Our target is a Helitron helicase-like domain-containing protein from Oomycota, possibly just one domain of it. The site is a mostly helical surface bordered by loops, and our binder is a 63-residue minibinder.

Here is the target: MERMLDAFKTNITPAQAMKLFTAPKDAKRSWPYHYMYLVAISEATGSSADYLVLNNIVLYASPQLRTVLMAKVDQSRTDYLQHAEELAHFAQSAREQLPAQGDAELP

And here is the starting binder: SSELEKLIKELEEAGERGSVREVFKAQRKLMEYAEENDVSDEIVEEILEKANSILFEIKRKQQ

Predicted starting complex, target first:
């Protein structure tokens, strides 16, 4: 059973928000879905956490794509959500080009 | 190592200045160093947690 954050709830604690922003993407979910999930978390905290969305997309969502995504970050941009959305779509395209996203999961 | 400690200090100093851009720059250096030097996953996780905590604290100060 999936839990969806209720967009009109504003009671997420700082500790809860920090944990959600440091969580990896669910391997079964698309990158655009993950982006929208992070936006919902950001909205539920009662104030925009735009750069935390970008940070998750680049560094936490997929260790496998981290280096490629870091290379595409434009550090002069402050439109963090738009930048994160663009990177999520890029990551989705890069995922589809990899032979069977082969989860490098260790037994 | 001394280079890793130096980069962590840069991250902490960027956080003290309250600059998201400087934190991103320092974080990037740390992650590139970690990849190039095969830094353990445990240490990488600690670095990411510290950087995220710093970014979160900058947000709190702006409220």

The binder's second and third helices lie across target residues including Tyr51, Asn55, Leu59 and Met70. Every structure and every effect on binding here is computed, a judgement of a predicted interface rather than a measurement.

## Step 1: R21Y+F24V+N52D

We begin with binder Arg21, which hydrogen-bonds to the target's Gln75 backbone; Phe24, which rests against target Tyr51, Leu54, Asn55 and Tyr80; and Asn52, which meets target Thr22 and Tyr60. After R21Y+F24V+N52D, the binder is predicted to bind more loosely. No reliable bound arrangement emerges. Losing the aromatic ring is a plausible cause, but we cannot separate the edits, and we keep the starting design.

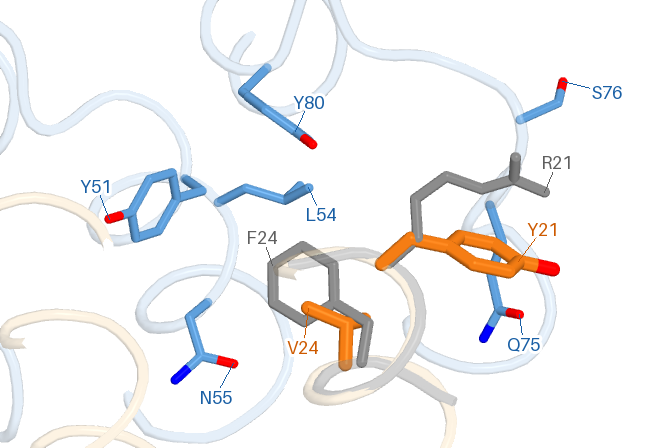
F24V and R21Y on the earlier pose, with old side chains gray, new ones orange, and target residues, including Tyr51, Gln75 and Tyr80, blue. The close-ups each come from a single predicted structure, whose polar contacts are dashed; some don't hold up in repeat predictions, and the text doesn't count them.

## Step 2: R21P+K59A

Binder Arg21 changes again, now with Lys59, which lies along target Ser47, Ser48 and Tyr51 and hydrogen-bonds to the Ser48 backbone. Predicted affinity improves greatly, and both edits go forward. Pro21 only grazes target Tyr80, while Ala59 keeps just a backbone hydrogen bond to target Tyr51. Proline may steady the start of helix 2, or shedding long, charged side chains may ease the fit.

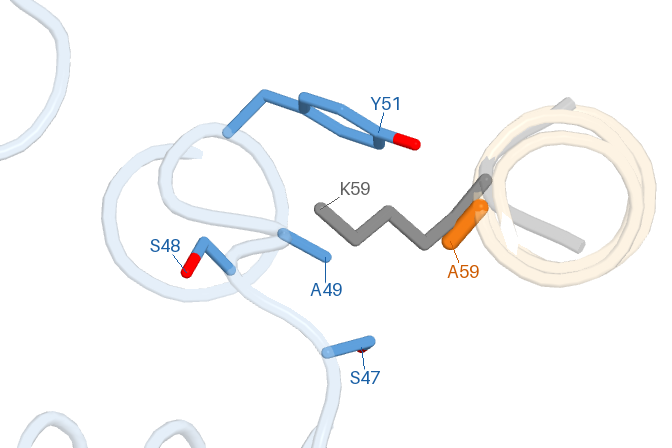
K59A beside target Ser47, Ser48, Ala49 and Tyr51.

## Step 3: P21H

Histidine replaces the binder's new proline, at the edge of target Tyr80. Against the best design so far, P21H is at a large predicted disadvantage. His21 hydrogen-bonds to the target's Gln75 backbone, as arginine did. Proline's shape therefore seems worth more than that bond, and it stays.

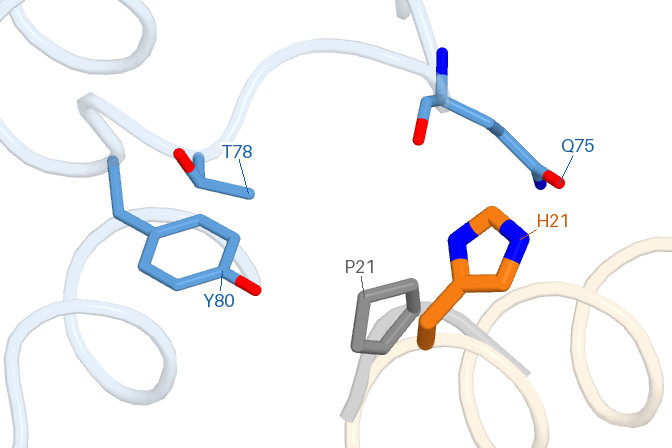
P21H near target Gln75, Thr78 and Tyr80.

## Step 4: V20M+M31R

On helix 2, binder Val20 touches target Tyr51 and Tyr80, and Met31 touches target Met70. Once V20M+M31R is made, the modelled interaction is severely undermined, so we drop both. The binder has no dependable placement. Crowding at position 20 or a charge in a greasy contact at 31 could be responsible.

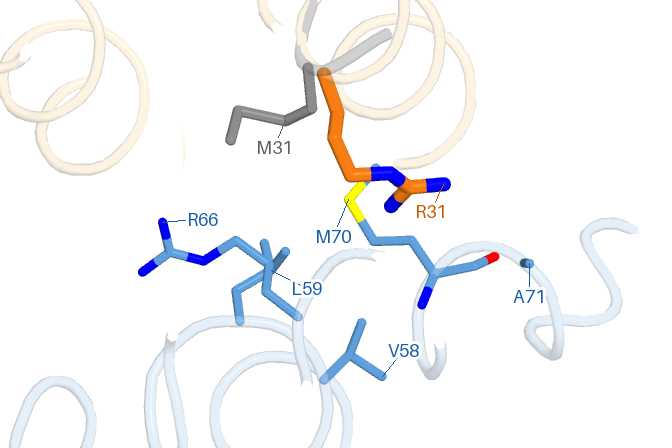
M31R on the earlier pose, near target Leu59, Arg66 and Met70.

## Step 5: F24Y+V44I+L48M

Binder Phe24 occupies the patch around target Tyr51 and Leu54. On helix 3, Val44 brushes target Arg66 and Leu48 meets target Leu59. For this binder, the combination is predicted to hinder binding greatly, and it is set aside. The pose becomes uncertain. Tyrosine's hydroxyl may be hard to bury, though that edit is not tested alone.

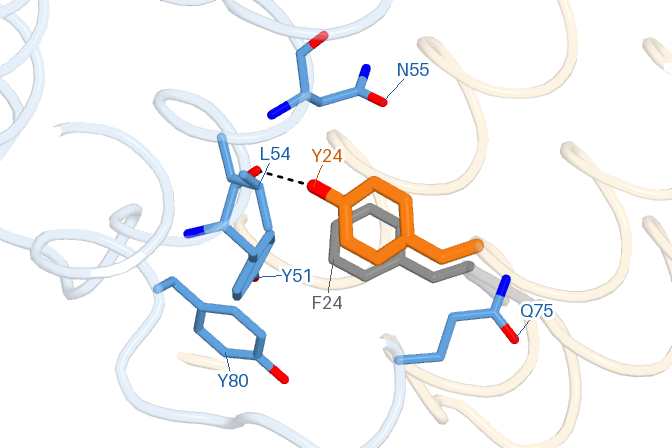
F24Y among target Tyr51, Leu54, Asn55 and Tyr80.

## Step 6: S2G

Binder Ser2, in helix 1, has no lasting contact with the target. After S2G, we expect looser binding, so serine stays. Glycine makes no steady contact either, leaving the result unexplained by the interface. Perhaps its flexibility frays the helix.

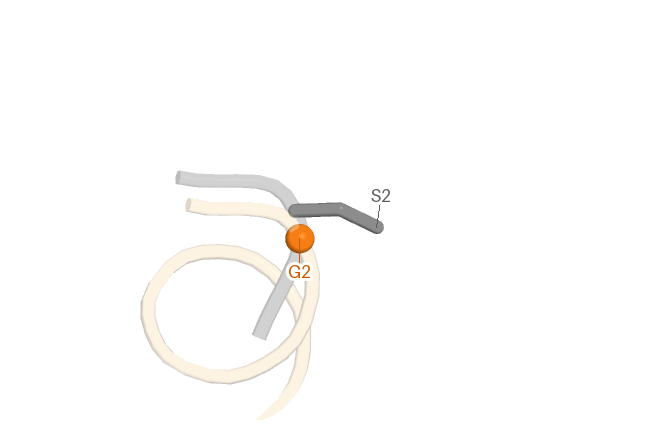
S2G, with no target residue close enough to draw.

## Step 7: K25H+L55F

Binder Lys25 skims target Gln75, while Leu55 sits against target Tyr51 and Asn55. Computed affinity falls far below that of the best design so far, and neither edit is kept. His25 gains a hydrogen bond to target Gln75, and Phe55 reaches target Leu52. But position 55 loses its backbone hydrogen bond to target Tyr51, and binder Phe24 leaves target Tyr80, suggesting that added bulk shifts the fit.

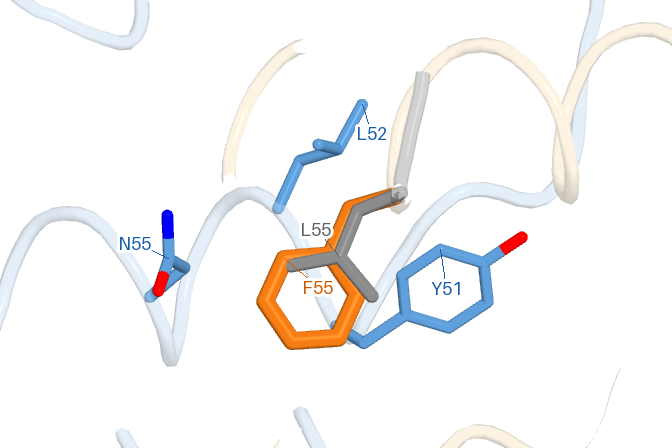
L55F against target Tyr51, Leu52 and Asn55.

## Step 8: F24V+K25N+L55E

Binder Phe24 and Leu55 both cover target Tyr51 and Asn55, with Lys25 off by target Gln75. This variant versus the best design so far: a large predicted advantage to the existing design. No convincing complex forms in the prediction. Shrinking one hydrophobic side chain and charging another probably strips away central packing, though K25N may contribute.

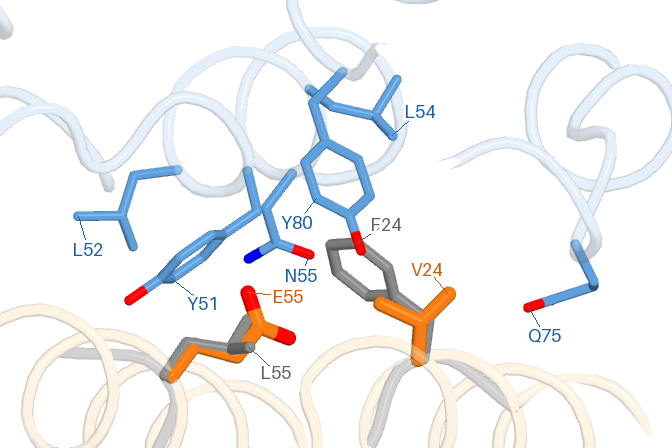
F24V and L55E on the earlier pose, around target Tyr51, Leu54 and Asn55.

## Step 9: N52E

Binder Asn52, midway along helix 3, contacts target Thr22 and Tyr60. Once it becomes glutamate, the predicted interaction weakens, so we keep asparagine. Glu52 touches target Met18 and Thr22 and hydrogen-bonds to target Asn55, but leaves Tyr60. Partly burying a charge may cost more than the new bond returns.

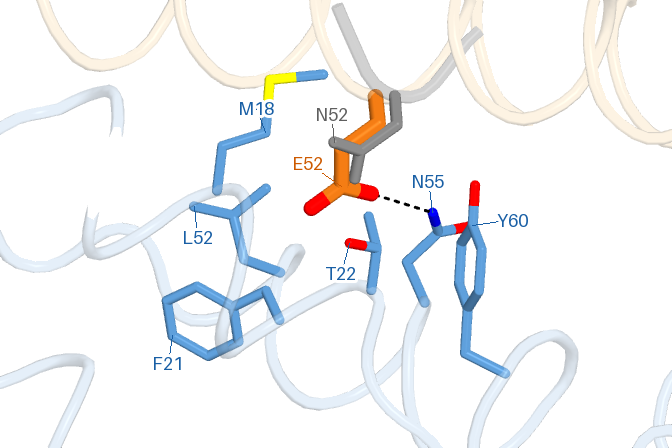
N52E near target Met18, Thr22, Asn55 and Tyr60.

## Step 10: L48M

Binder Leu48 leans on target Leu59 and makes a backbone hydrogen bond to target Tyr60. On its own, L48M is predicted to help binding, and we carry it forward. Methionine keeps both contacts and adds packing against target Tyr60 and Arg66, probably because its flexible, unbranched chain reaches farther. That points to the other edits, or the combination, as the trouble in step 5.

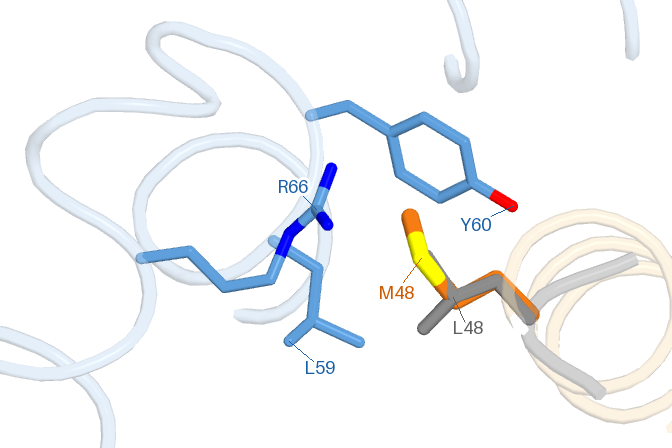
L48M beside target Leu59, Tyr60 and Arg66.

## Step 11: L55I

Now binder Leu55, lying against target Tyr51 and Asn55, is swapped for its isomer. After L55I, the binder is expected to bind far more loosely, and leucine stays. We have no trustworthy pose to inspect. Since isoleucine is just as greasy but branches nearer the backbone, shape seems to matter here.

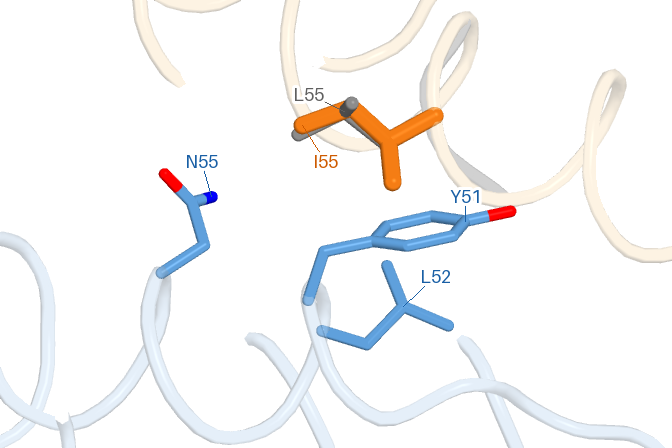
L55I on the earlier pose, by target Tyr51, Leu52 and Asn55.

## Step 12: R28L+E45R+N52I

Binder Arg28 hydrogen-bonds to the target backbone at Met70 and Val73, Glu45 has no steady partner, and Asn52 touches target Thr22. Predicted affinity is diminished, and the edits are discarded. Leu28 lies against target Met70, Val73 and Gln75, Ile52 adds target Leu52, and Arg45 finds no partner. The extra packing may not repay the lost hydrogen bonds.

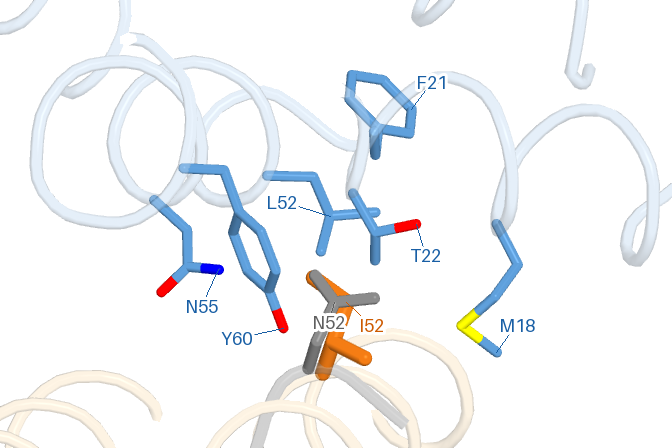
N52I near target Thr22, Leu52 and Asn55.

## Step 13: K25E+M48F+A59L

Binder Lys25 grazes target Gln75, Met48 spans target Leu59, Tyr60 and Arg66, and Ala59 meets target Tyr51. In this comparison, the prediction strongly favors the best design so far. Glu25 settles against target Gln75 and the new leucine reaches target Ala49, but Phe48 loses its packing with target Tyr60, and binder Gln27 leaves target Leu59. Despite contacts gained elsewhere, a rigid ring may fit less well than methionine.

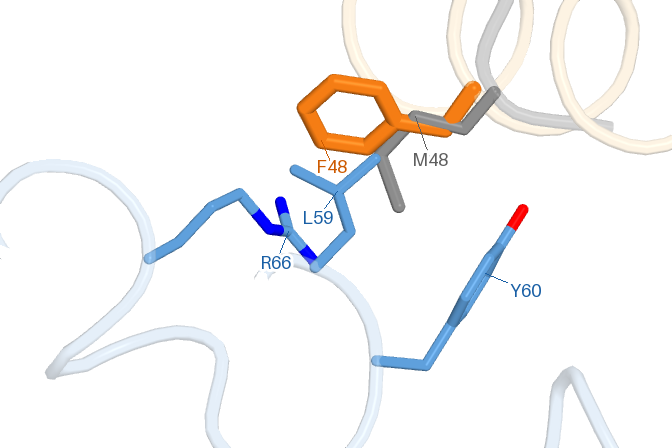
M48F beside target Leu59, Tyr60 and Arg66.

## Step 14: R28K+E49K+A59H

Binder Arg28 bonds to the backbone of target Met70 and Val73, Glu49 makes a backbone hydrogen bond to target Tyr60, and Ala59 touches target Tyr51. With these edits, the modelled interaction is strengthened, and all three go forward. Lys28 bonds to the target backbone at Ala71 and Val73, while Lys49 hardly reaches target Tyr60. His59 nestles among target Ser47, Ala49, Tyr51 and Leu52 and hydrogen-bonds to the Ser48 backbone. Filling that loop-side space may explain the gain, but no edit is isolated.

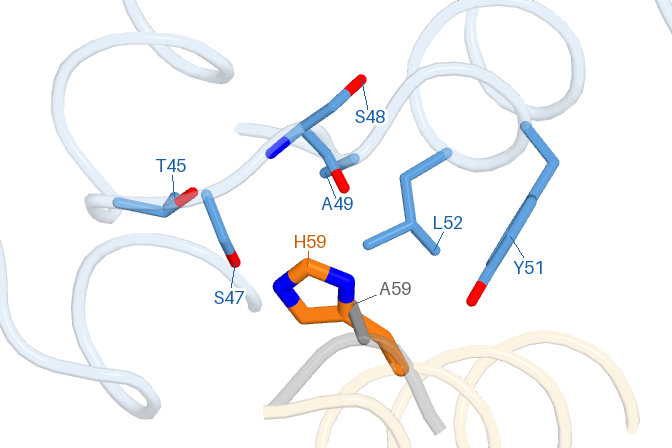
A59H among target Ser47, Ser48, Ala49, Tyr51 and Leu52.

## Step 15: Q27V

Binder Gln27 hydrogen-bonds to target Asn55 and touches target Met70. For this binder, Q27V is predicted to be roughly neutral, and it is not adopted. Valine keeps the Met70 contact without the bond, while binder Phe24 trades target Met70 for Tyr80. That hydrogen bond appears dispensable.

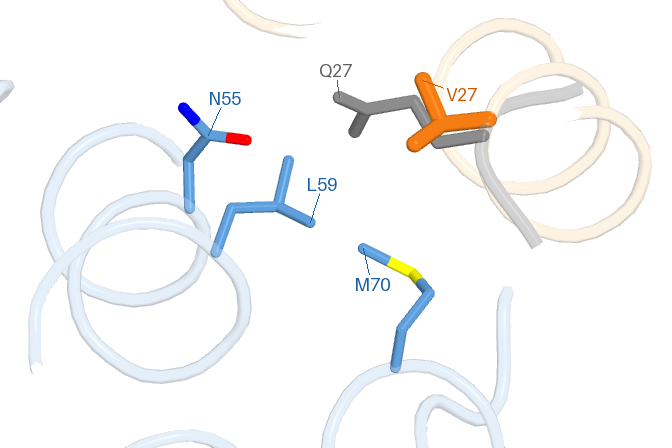
Q27V near target Asn55, Leu59 and Met70.

## Step 16: E45K

Binder Glu45 now forms a salt bridge with target Arg66. After E45K reverses its charge, predicted binding is about as before, and glutamate stays. Lys45 has no steady partner, while binder His59 gains a hydrogen bond to target Ser47. The bridge may be worth little, or the new bond may compensate.

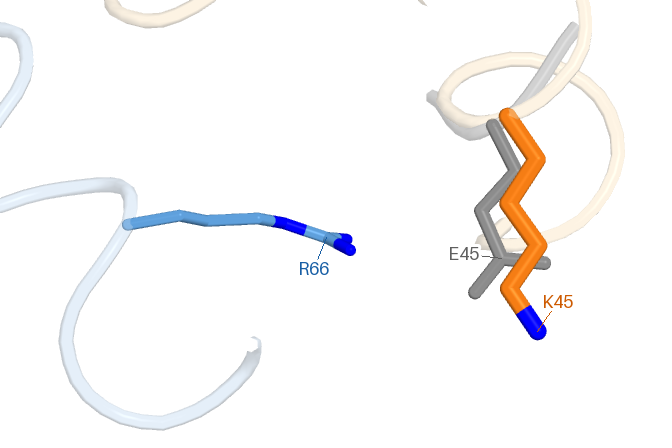
E45K beside target Arg66.

## Step 17: K25E

Binder Lys25 now rests against target Gln75. With K25E, computed affinity is essentially retained, and we stay with lysine. Glutamate touches the same neutral residue, so charge seems unimportant here. This suggests that the loss in step 13 owed more to its other edits.

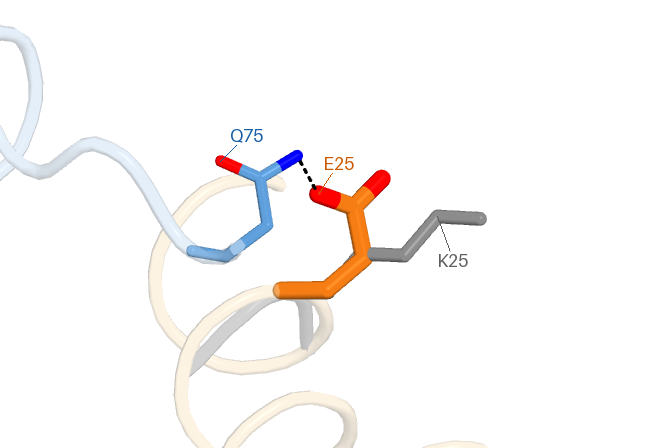
K25E beside target Gln75.

## Step 18: E35M+Q63E

Binder Glu35 contacts target Thr67, and the terminal Gln63 hydrogen-bonds to target Ser47. E35M+Q63E versus the best design so far is a predicted near tie, so neither is kept. Met35 still meets Thr67, while Glu63 only brushes Ser47. These outlying positions seem tolerant.

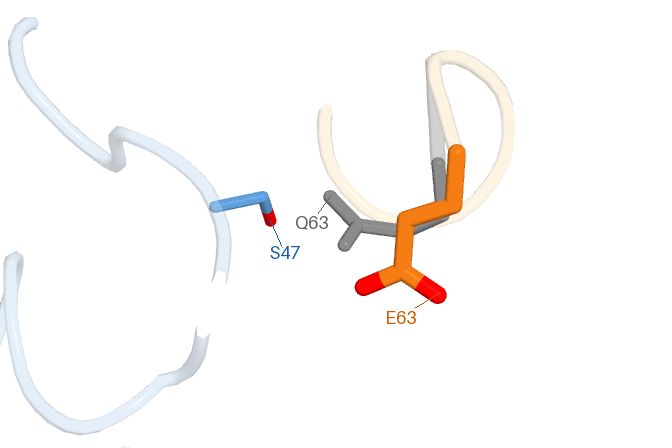
Q63E beside target Ser47.

## What this target wants

The best design overall carries R21P+R28K+L48M+E49K+A59H, with position 59 having begun as lysine. Its interface is modelled with confidence, and it is predicted to bind far better than the start.

Here is its sequence: SSELEKLIKELEEAGERGSVPEVFKAQKKLMEYAEENDVSDEIVEEIMKKANSILFEIHRKQQ

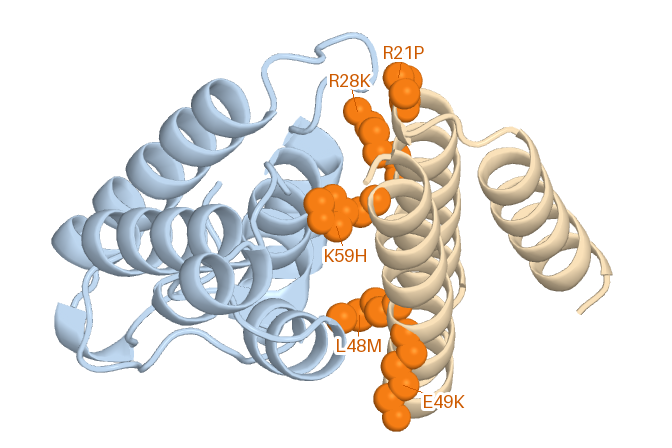
The final complex, with the target pale blue, the binder pale orange, and side chains that differ from the start as orange spheres.

The predictions favor a closely fitted hydrophobic center: binder Phe24 and Leu55 over target Tyr51 and Asn55, flanked by Val20 and Met31, with Phe56 against target Met18 and Phe21. They favor proline at binder position 21 and flexible methionine at 48, across target Leu59, Tyr60 and Arg66. Side chains that hydrogen-bond to the target backbone, like Lys28 and His59, also look useful, though that evidence comes from combined edits.

The predictions argue against replacing binder Leu55, even with isoleucine, and against histidine at 21, glutamate in place of neutral Asn52, or glycine at 2. Every variant that replaces Phe24 also fares worse, always alongside other edits. Binder positions 25, 27, 35, 45 and 63 tolerate some change, so the predictions favor exploring there while preserving the shape of the center.